# Fitting a nanobody to an ArsR family regulator

How does a binder grip a surface where greasy side chains, charges and backbone groups lie side by side? Covering a hydrophobic patch releases water, but covering a polar group carries a cost unless it finds a new partner. This is the problem posed by a site made mostly of β-strands on an ArsR family transcriptional regulator from Thermoprotei.

The target sequence: MVLKISKSNILKIILDELEEAGGAMRDKDLFEILRRDIPDLSMKEFIRYLLILEFNGCIDVSTIGENLRAVNLIKKCQEKEESSSEEES

The starting binder, a 122-residue nanobody: QVQLQESGGGLVQAGGSLRLSCAASGTTISTSHSGWYRQAPGKEREFVATITINGVTFYADSVKGRFTISRDNAKNTVYLQMNSLKPEDTAVYYCAVKEIGSYSTSYEFRYWGQGTQVTVSS

Residues are numbered sequentially along each chain, not by an antibody scheme. All structures and binding changes here are computed, and none is measured in the lab. Each mutant carries replacements in the binder and is compared with the incumbent, the best design so far.

## 1. T50→L/F58→L

In the binder's CDR2 loop, T50 packs against target I64 and hydrogen-bonds to its backbone, while F58 rests on target A24, R26, I64 and A70. Are two leucines predicted to strengthen or weaken binding?

Prediction: Much weaker binding, with no reliable pose. Losing a hydroxyl and a broad ring could each contribute. The starting design remains the incumbent.

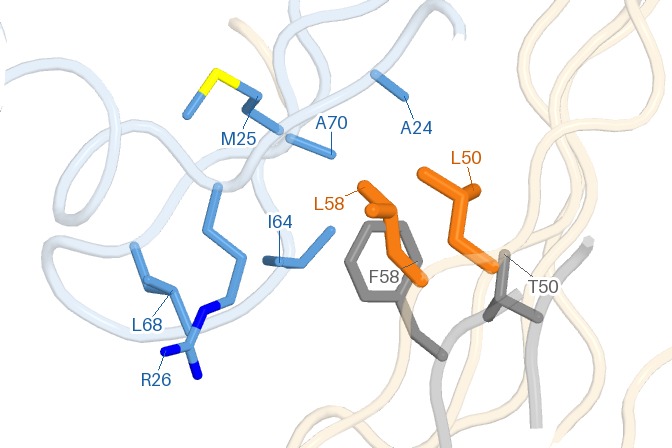
T50→L/F58→L near target A24, R26, I64 and A70, with old side chains gray, new ones orange and target residues blue. Throughout, dashed lines are the polar contacts of just the one model drawn; a bond that most other predictions lack is treated as absent in the text.

## 2. T50→S/T52→N

Binder T50 contacts target I64, and its CDR2 neighbor T52 lies against target N72. Is this mutant expected to gain or lose affinity?

Prediction: A large loss, and the model cannot place the binder with confidence. Both replacements give up a methyl group, so the surface may become too polar.

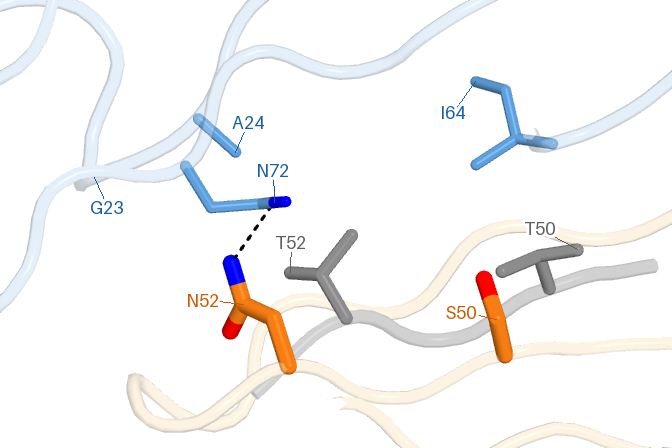
T50→S/T52→N beside target A24, I64 and N72.

## 3. F58→R/Y107→V

Binder F58 covers the patch around target A24 and A70. Y107, in CDR3, packs against target V61 and pairs backbone to backbone with target T63. Do these replacements tighten or loosen the modelled complex?

Prediction: They loosen it greatly, leaving no dependable pose. Two rings disappear, and an arginine at 58 might be repelled by target R26.

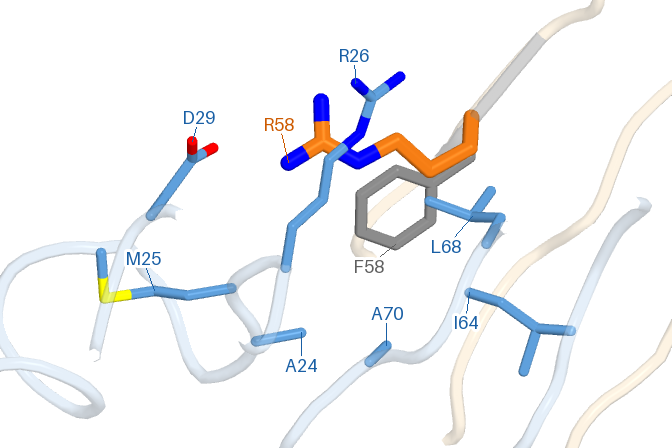
F58→R, overlaid on the incumbent's pose, near target A24, R26, I64 and A70.

## 4. I53→F/Y107→R

I53, in the binder's CDR2, only grazes target L73 and I74, while Y107 sits on target V61 and T63. In predicted affinity, is this a gain, a loss or a wash?

Prediction: Gain. F53 packs against target I74. R107 keeps the backbone pairing, packs on target V61 and S62, and forms a salt bridge with target E54, despite the nearby positive charge of target R69. The bridge and the added packing may both help. This mutant becomes the incumbent.

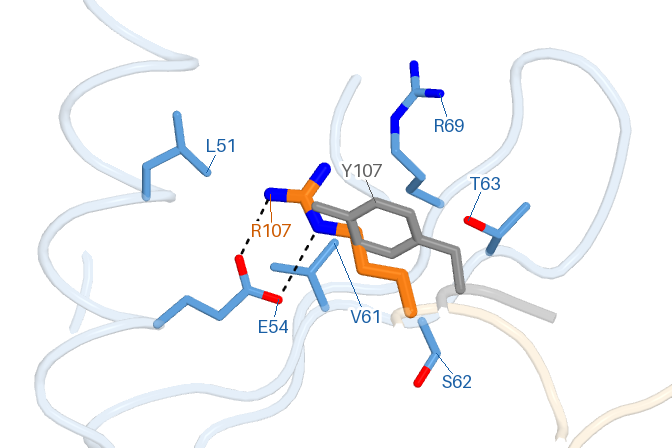
Y107→R among target E54, V61, T63 and R69.

## 5. F58→K/Y59→L/E108→L

Binder F58 packs on target A24, M25, R26, I64 and A70. Y59 makes a backbone hydrogen bond to target R26, and E108, in CDR3, brushes target T63. True or false: this mutant is predicted to bind less well than the incumbent.

Prediction: True, by a wide margin, and no convincing pose emerges. Three changes share the blame, but lysine plausibly suits a largely hydrophobic patch beside an arginine poorly.

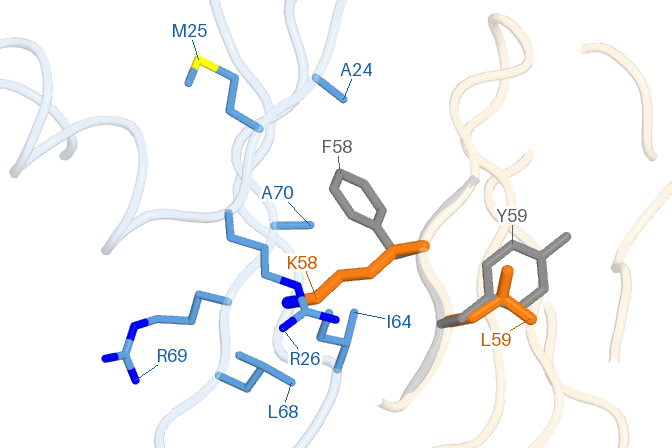
F58→K/Y59→L, overlaid on the incumbent's pose, near target A24, M25, R26 and A70.

## 6. H33→Y/R107→H

H33, in the binder's CDR1, hydrogen-bonds to target D60 and touches target N72. R107 holds the salt bridge to target E54. Is binding predicted to strengthen or weaken?

Prediction: It weakens. Y33 hydrogen-bonds to both target D60 and N72, but H107 offers target E54 only a hydrogen bond and loses the backbone pairing with target T63. Binder I100 also loses contact with target D60. These losses probably outweigh what tyrosine adds.

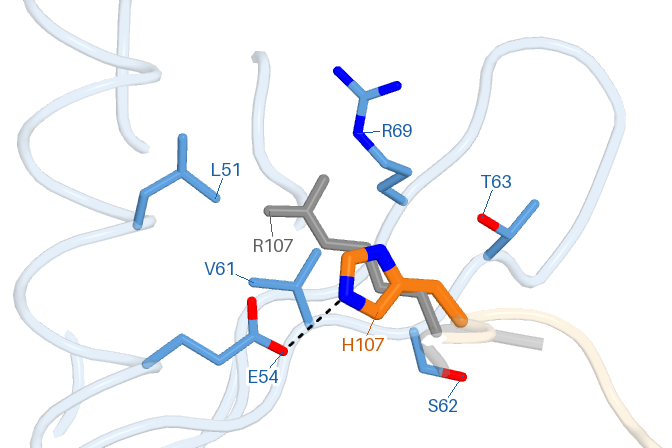
R107→H among target E54, V61, T63 and R69.

## 7. T52→D/S102→A/Y103→G

Binder T52 now only skims target A24 and N72. S102 and Y103, in CDR3, make no lasting contact. Should we expect affinity to rise or fall?

Prediction: It falls sharply, with no trustworthy pose. The few old contacts do not explain this. Aspartate may be costly to bury, or glycine may make CDR3 too flexible.

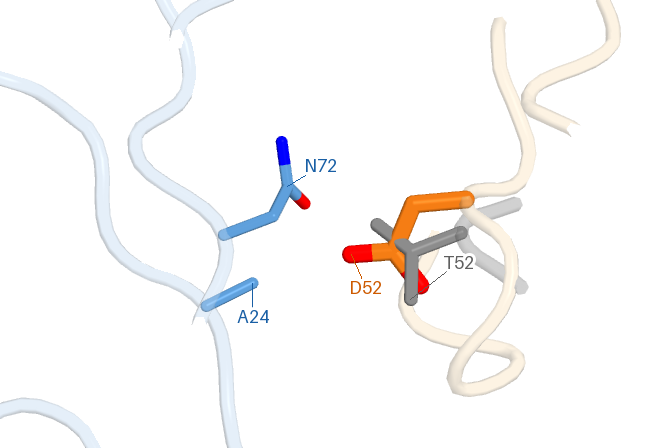
T52→D beside target A24 and N72.

## 8. V56→I/K98→G

V56, in the binder's CDR2, packs against target G23 and A24. K98, in CDR3, forms a salt bridge with target D60 and a hydrogen bond with target S62. Does the modelled complex tighten or loosen?

Prediction: It loosens so much that the pose is uncertain. Glycine can make neither of lysine's side-chain bonds, which is the likeliest cause, although isoleucine may also crowd the site.

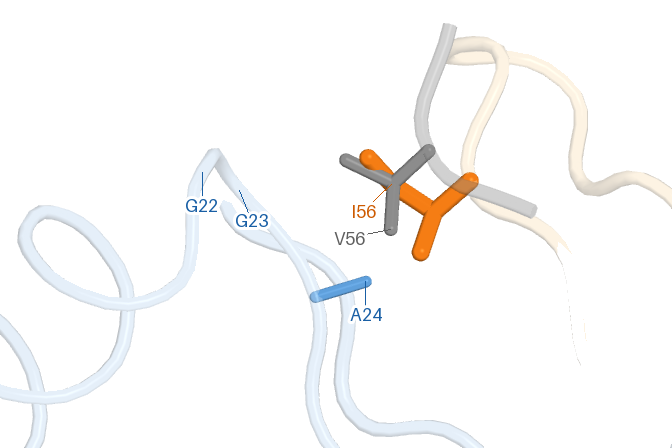
V56→I beside target G22, G23 and A24.

## 9. V56→M/Y59→R/F109→I

Binder V56 lies on target G23 and A24, and the backbone of Y59 bonds to target R26. F109, in CDR3, lightly touches target T63 and I64. Gain, loss or wash in computed affinity?

Prediction: A heavy loss, without a settled pose. Methionine may be too long for valine's space, and R59 may bring positive charge near target R26. The effects cannot be separated.

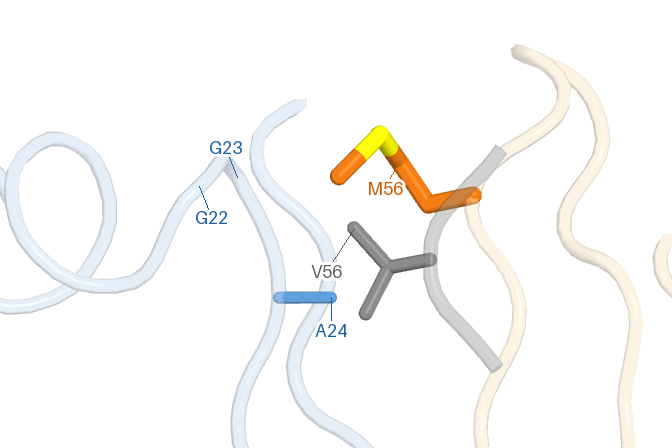
V56→M beside target G22, G23 and A24.

## 10. T50→A/F53→L

Binder T50 now makes only marginal contact with target I64, while F53 packs against target I74. True or false: this mutant is predicted to bind less well than the incumbent.

Prediction: False; it binds better in the model and becomes the incumbent. A50 packs on target I64, and L53 keeps the contact with target I74. Binder R107 is also no longer close to target R69, which may ease repulsion. Evidently the hydroxyl at 50 is dispensable here.

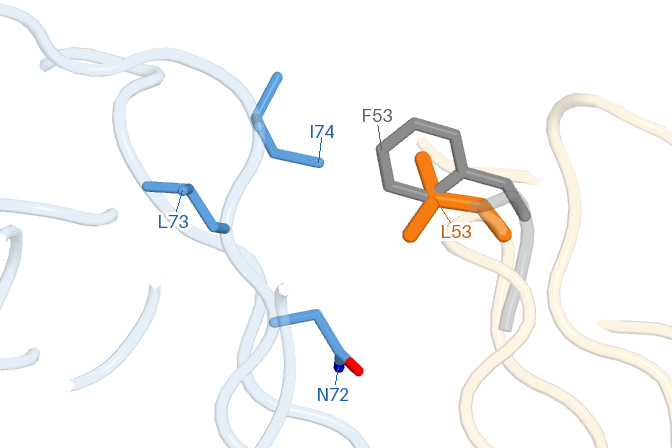
F53→L beside target N72, L73 and I74.

## 11. T52→F/N54→S

Binder T52 packs against target N72. N54, also in CDR2, touches target G23 and hydrogen-bonds to the backbone of target G23 and L73. Is this pair predicted to strengthen or weaken binding?

Prediction: It strengthens binding, giving a new incumbent. F52 spans target A24, I64, A70 and N72. S54 still touches target G23 but lacks asparagine's hydrogen bonds, while binder K98 gains one to the backbone of target V61. The ring probably pays for the lost bonds by covering hydrophobic surface.

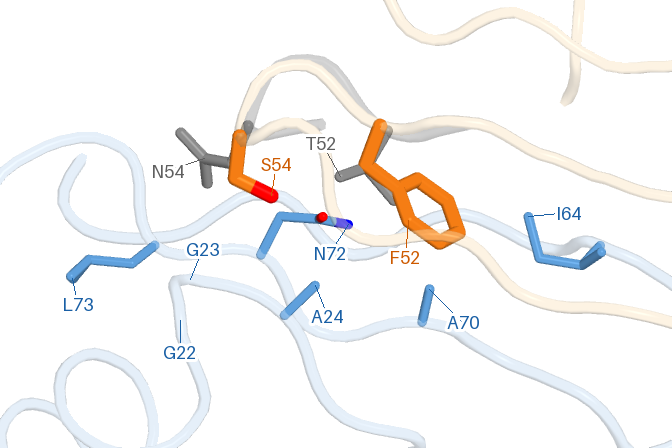
T52→F/N54→S among target G23, A24, I64, A70 and N72.

## 12. F58→W/Y103→N

Binder F58 rests on target M25, R26 and A70, while Y103 has no steady partner. Is the mutant expected to gain or lose affinity?

Prediction: Neither; affinity roughly holds, and the incumbent stays. W58 also reaches target I64, L68 and R69, and N103 remains unengaged. Binder S54 and V56 lose their packing on target G23 and G22, respectively, perhaps offsetting the larger ring.

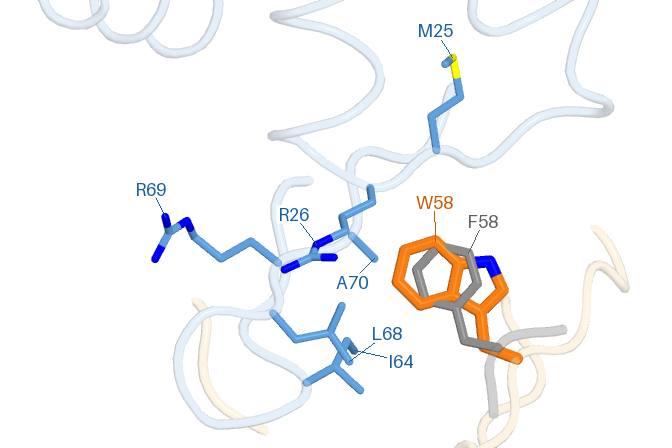
F58→W among target M25, R26, I64, L68, R69 and A70.

## 13. K98→H/E108→K

Binder K98 bonds to target D60, V61 and S62, and E108 packs against target T63. In the model, does the complex tighten or loosen?

Prediction: It loosens drastically, and no pose is convincing. Histidine is shorter than lysine and mostly neutral, so it probably cannot keep the salt bridge. The charge reversal at 108 may add to the damage.

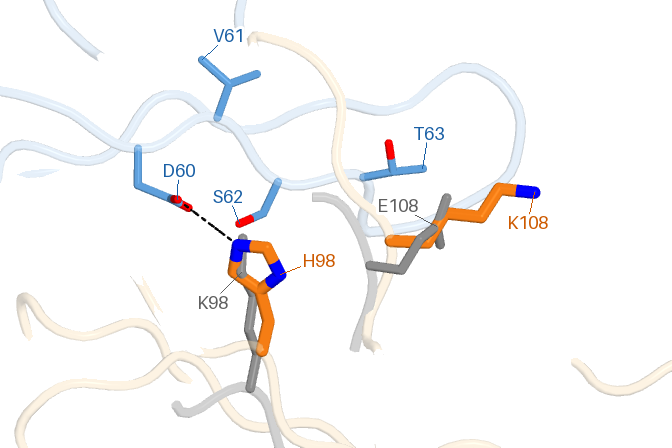
K98→H/E108→K along target D60, V61, S62 and T63.

## 14. F52→K/S54→I

Binder F52 covers target A24, I64, A70 and N72, and S54 touches target G23. Is the predicted result a gain, a loss or a wash?

Prediction: A large loss, with the binder's placement in doubt. Lysine would bring a charge onto the mostly hydrophobic patch under the ring, and branched isoleucine may fit poorly at 54.

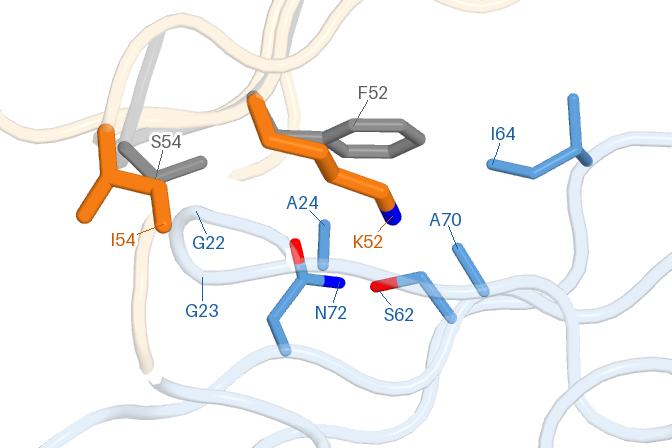
F52→K/S54→I, overlaid on the incumbent's pose, near target G23, A24, I64, A70 and N72.

## 15. A50→T/L53→F/F58→W

Binder A50 now has no steady contact, L53 just grazes target I74, and F58 lies on target M25, R26 and A70. True or false: this mutant is predicted to bind less well than the incumbent.

Prediction: False; modelled binding improves, and this mutant takes over. W58 adds target A24 and L68, F53 packs on target I74, and T50 brushes target I64. Binder I100 regains contact with target D60. Broader packing is a plausible cause, but tryptophan only tied in mutant 12, and mutant 10 gained with the opposite changes at 50 and 53. The benefit seems to depend on context.

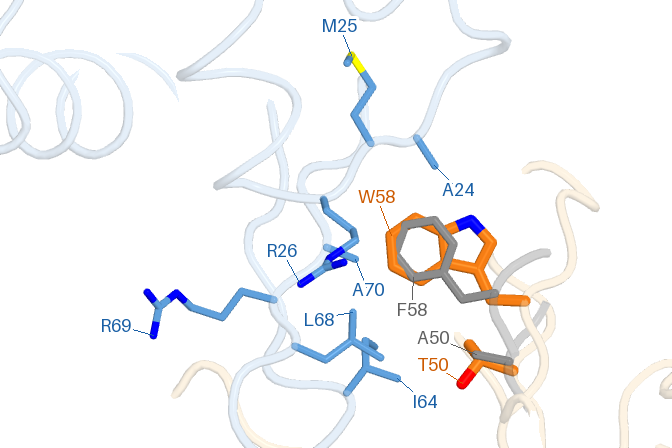
A50→T/F58→W near target A24, M25, R26, I64, L68 and A70.

## 16. S54→R/Y103→R

Binder S54 makes only slight contact with target N72, and Y103 makes no steady contact. Are two arginines predicted to strengthen or weaken binding?

Prediction: Neither; binding stays about the same, and the incumbent is kept. R54 hydrogen-bonds to the backbone of target L73 and I74, while R103 finds no partner. The new bonds may do little more than replace bonds to water.

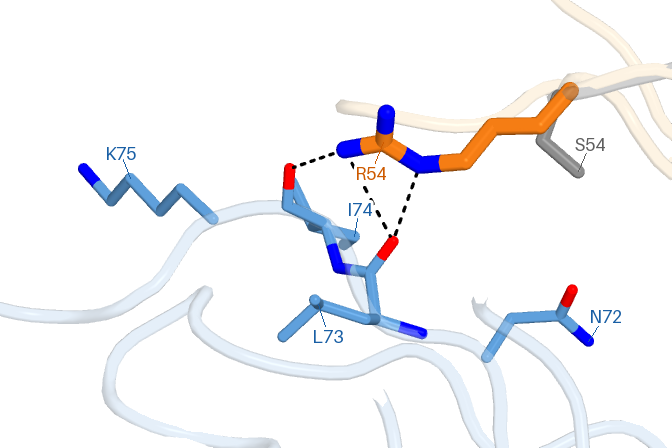
S54→R beside target N72, L73, I74 and K75.

## 17. H33→Y/V56→P

Binder H33 hydrogen-bonds to target D60 and packs on target N72, while V56 skims target G22 and A24. Should we expect a gain or a loss of affinity?

Prediction: A steep loss, with no reliable pose. Proline may distort CDR2. Tyrosine at 33 still allowed a pose in mutant 6, though that mutant also fell behind, so it may contribute too.

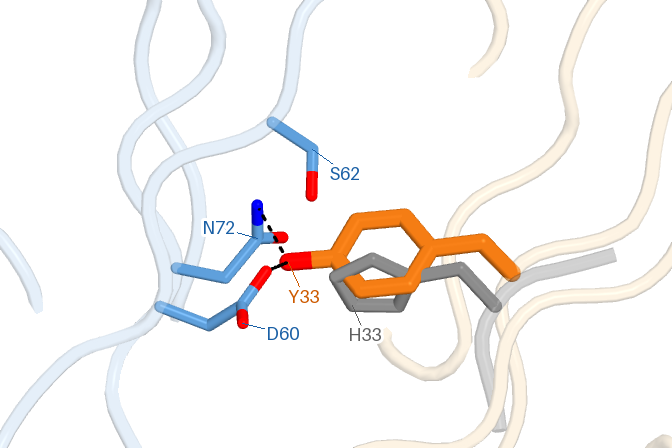
H33→Y among target D60, S62 and N72.

## What this target wants

The best design is mutant 15, which has a confidently modelled interface and is predicted to bind far better than the starting nanobody. Its net replacements are T52→F/I53→F/N54→S/F58→W/Y107→R.

Its sequence: QVQLQESGGGLVQAGGSLRLSCAASGTTISTSHSGWYRQAPGKEREFVATIFFSGVTWYADSVKGRFTISRDNAKNTVYLQMNSLKPEDTAVYYCAVKEIGSYSTSREFRYWGQGTQVTVSS

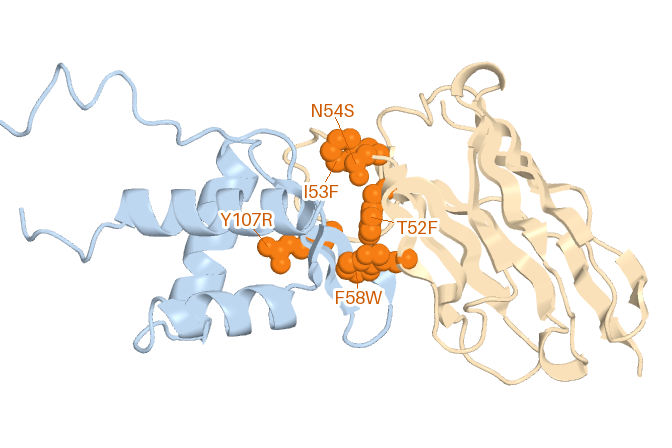
The final complex, with the target pale blue, the binder pale orange and the side chains that differ from the start as orange spheres.

The predictions favor aromatic rings at binder positions 52 and 58, covering the patch around target A24 and A70 and reaching target M25, I64 and L68. The binder's framework residues Y37 and F47, along with F109, add packing on target I64. Phenylalanine or leucine at 53 meets target I74, as does I100, and position 50 suits threonine or alanine.

On the polar side, they favor long, positive side chains opposite the target's acids: K98 for target D60 and R107 for target E54. Position 107 also pairs its backbone with target T63, and binder H33 supplies another hydrogen bond to target D60. Position 54 accepts asparagine, serine or arginine, and 103 tolerates polar replacements.

The predictions argue against charged or amide side chains at 52, non-aromatic ones at 58, and shorter ones at 98 or 107. Every mutant that alters H33, V56, Y59 or E108 also does worse. Because replacements always come in groups, these warnings are inferences from recurring patterns rather than verdicts on single residues.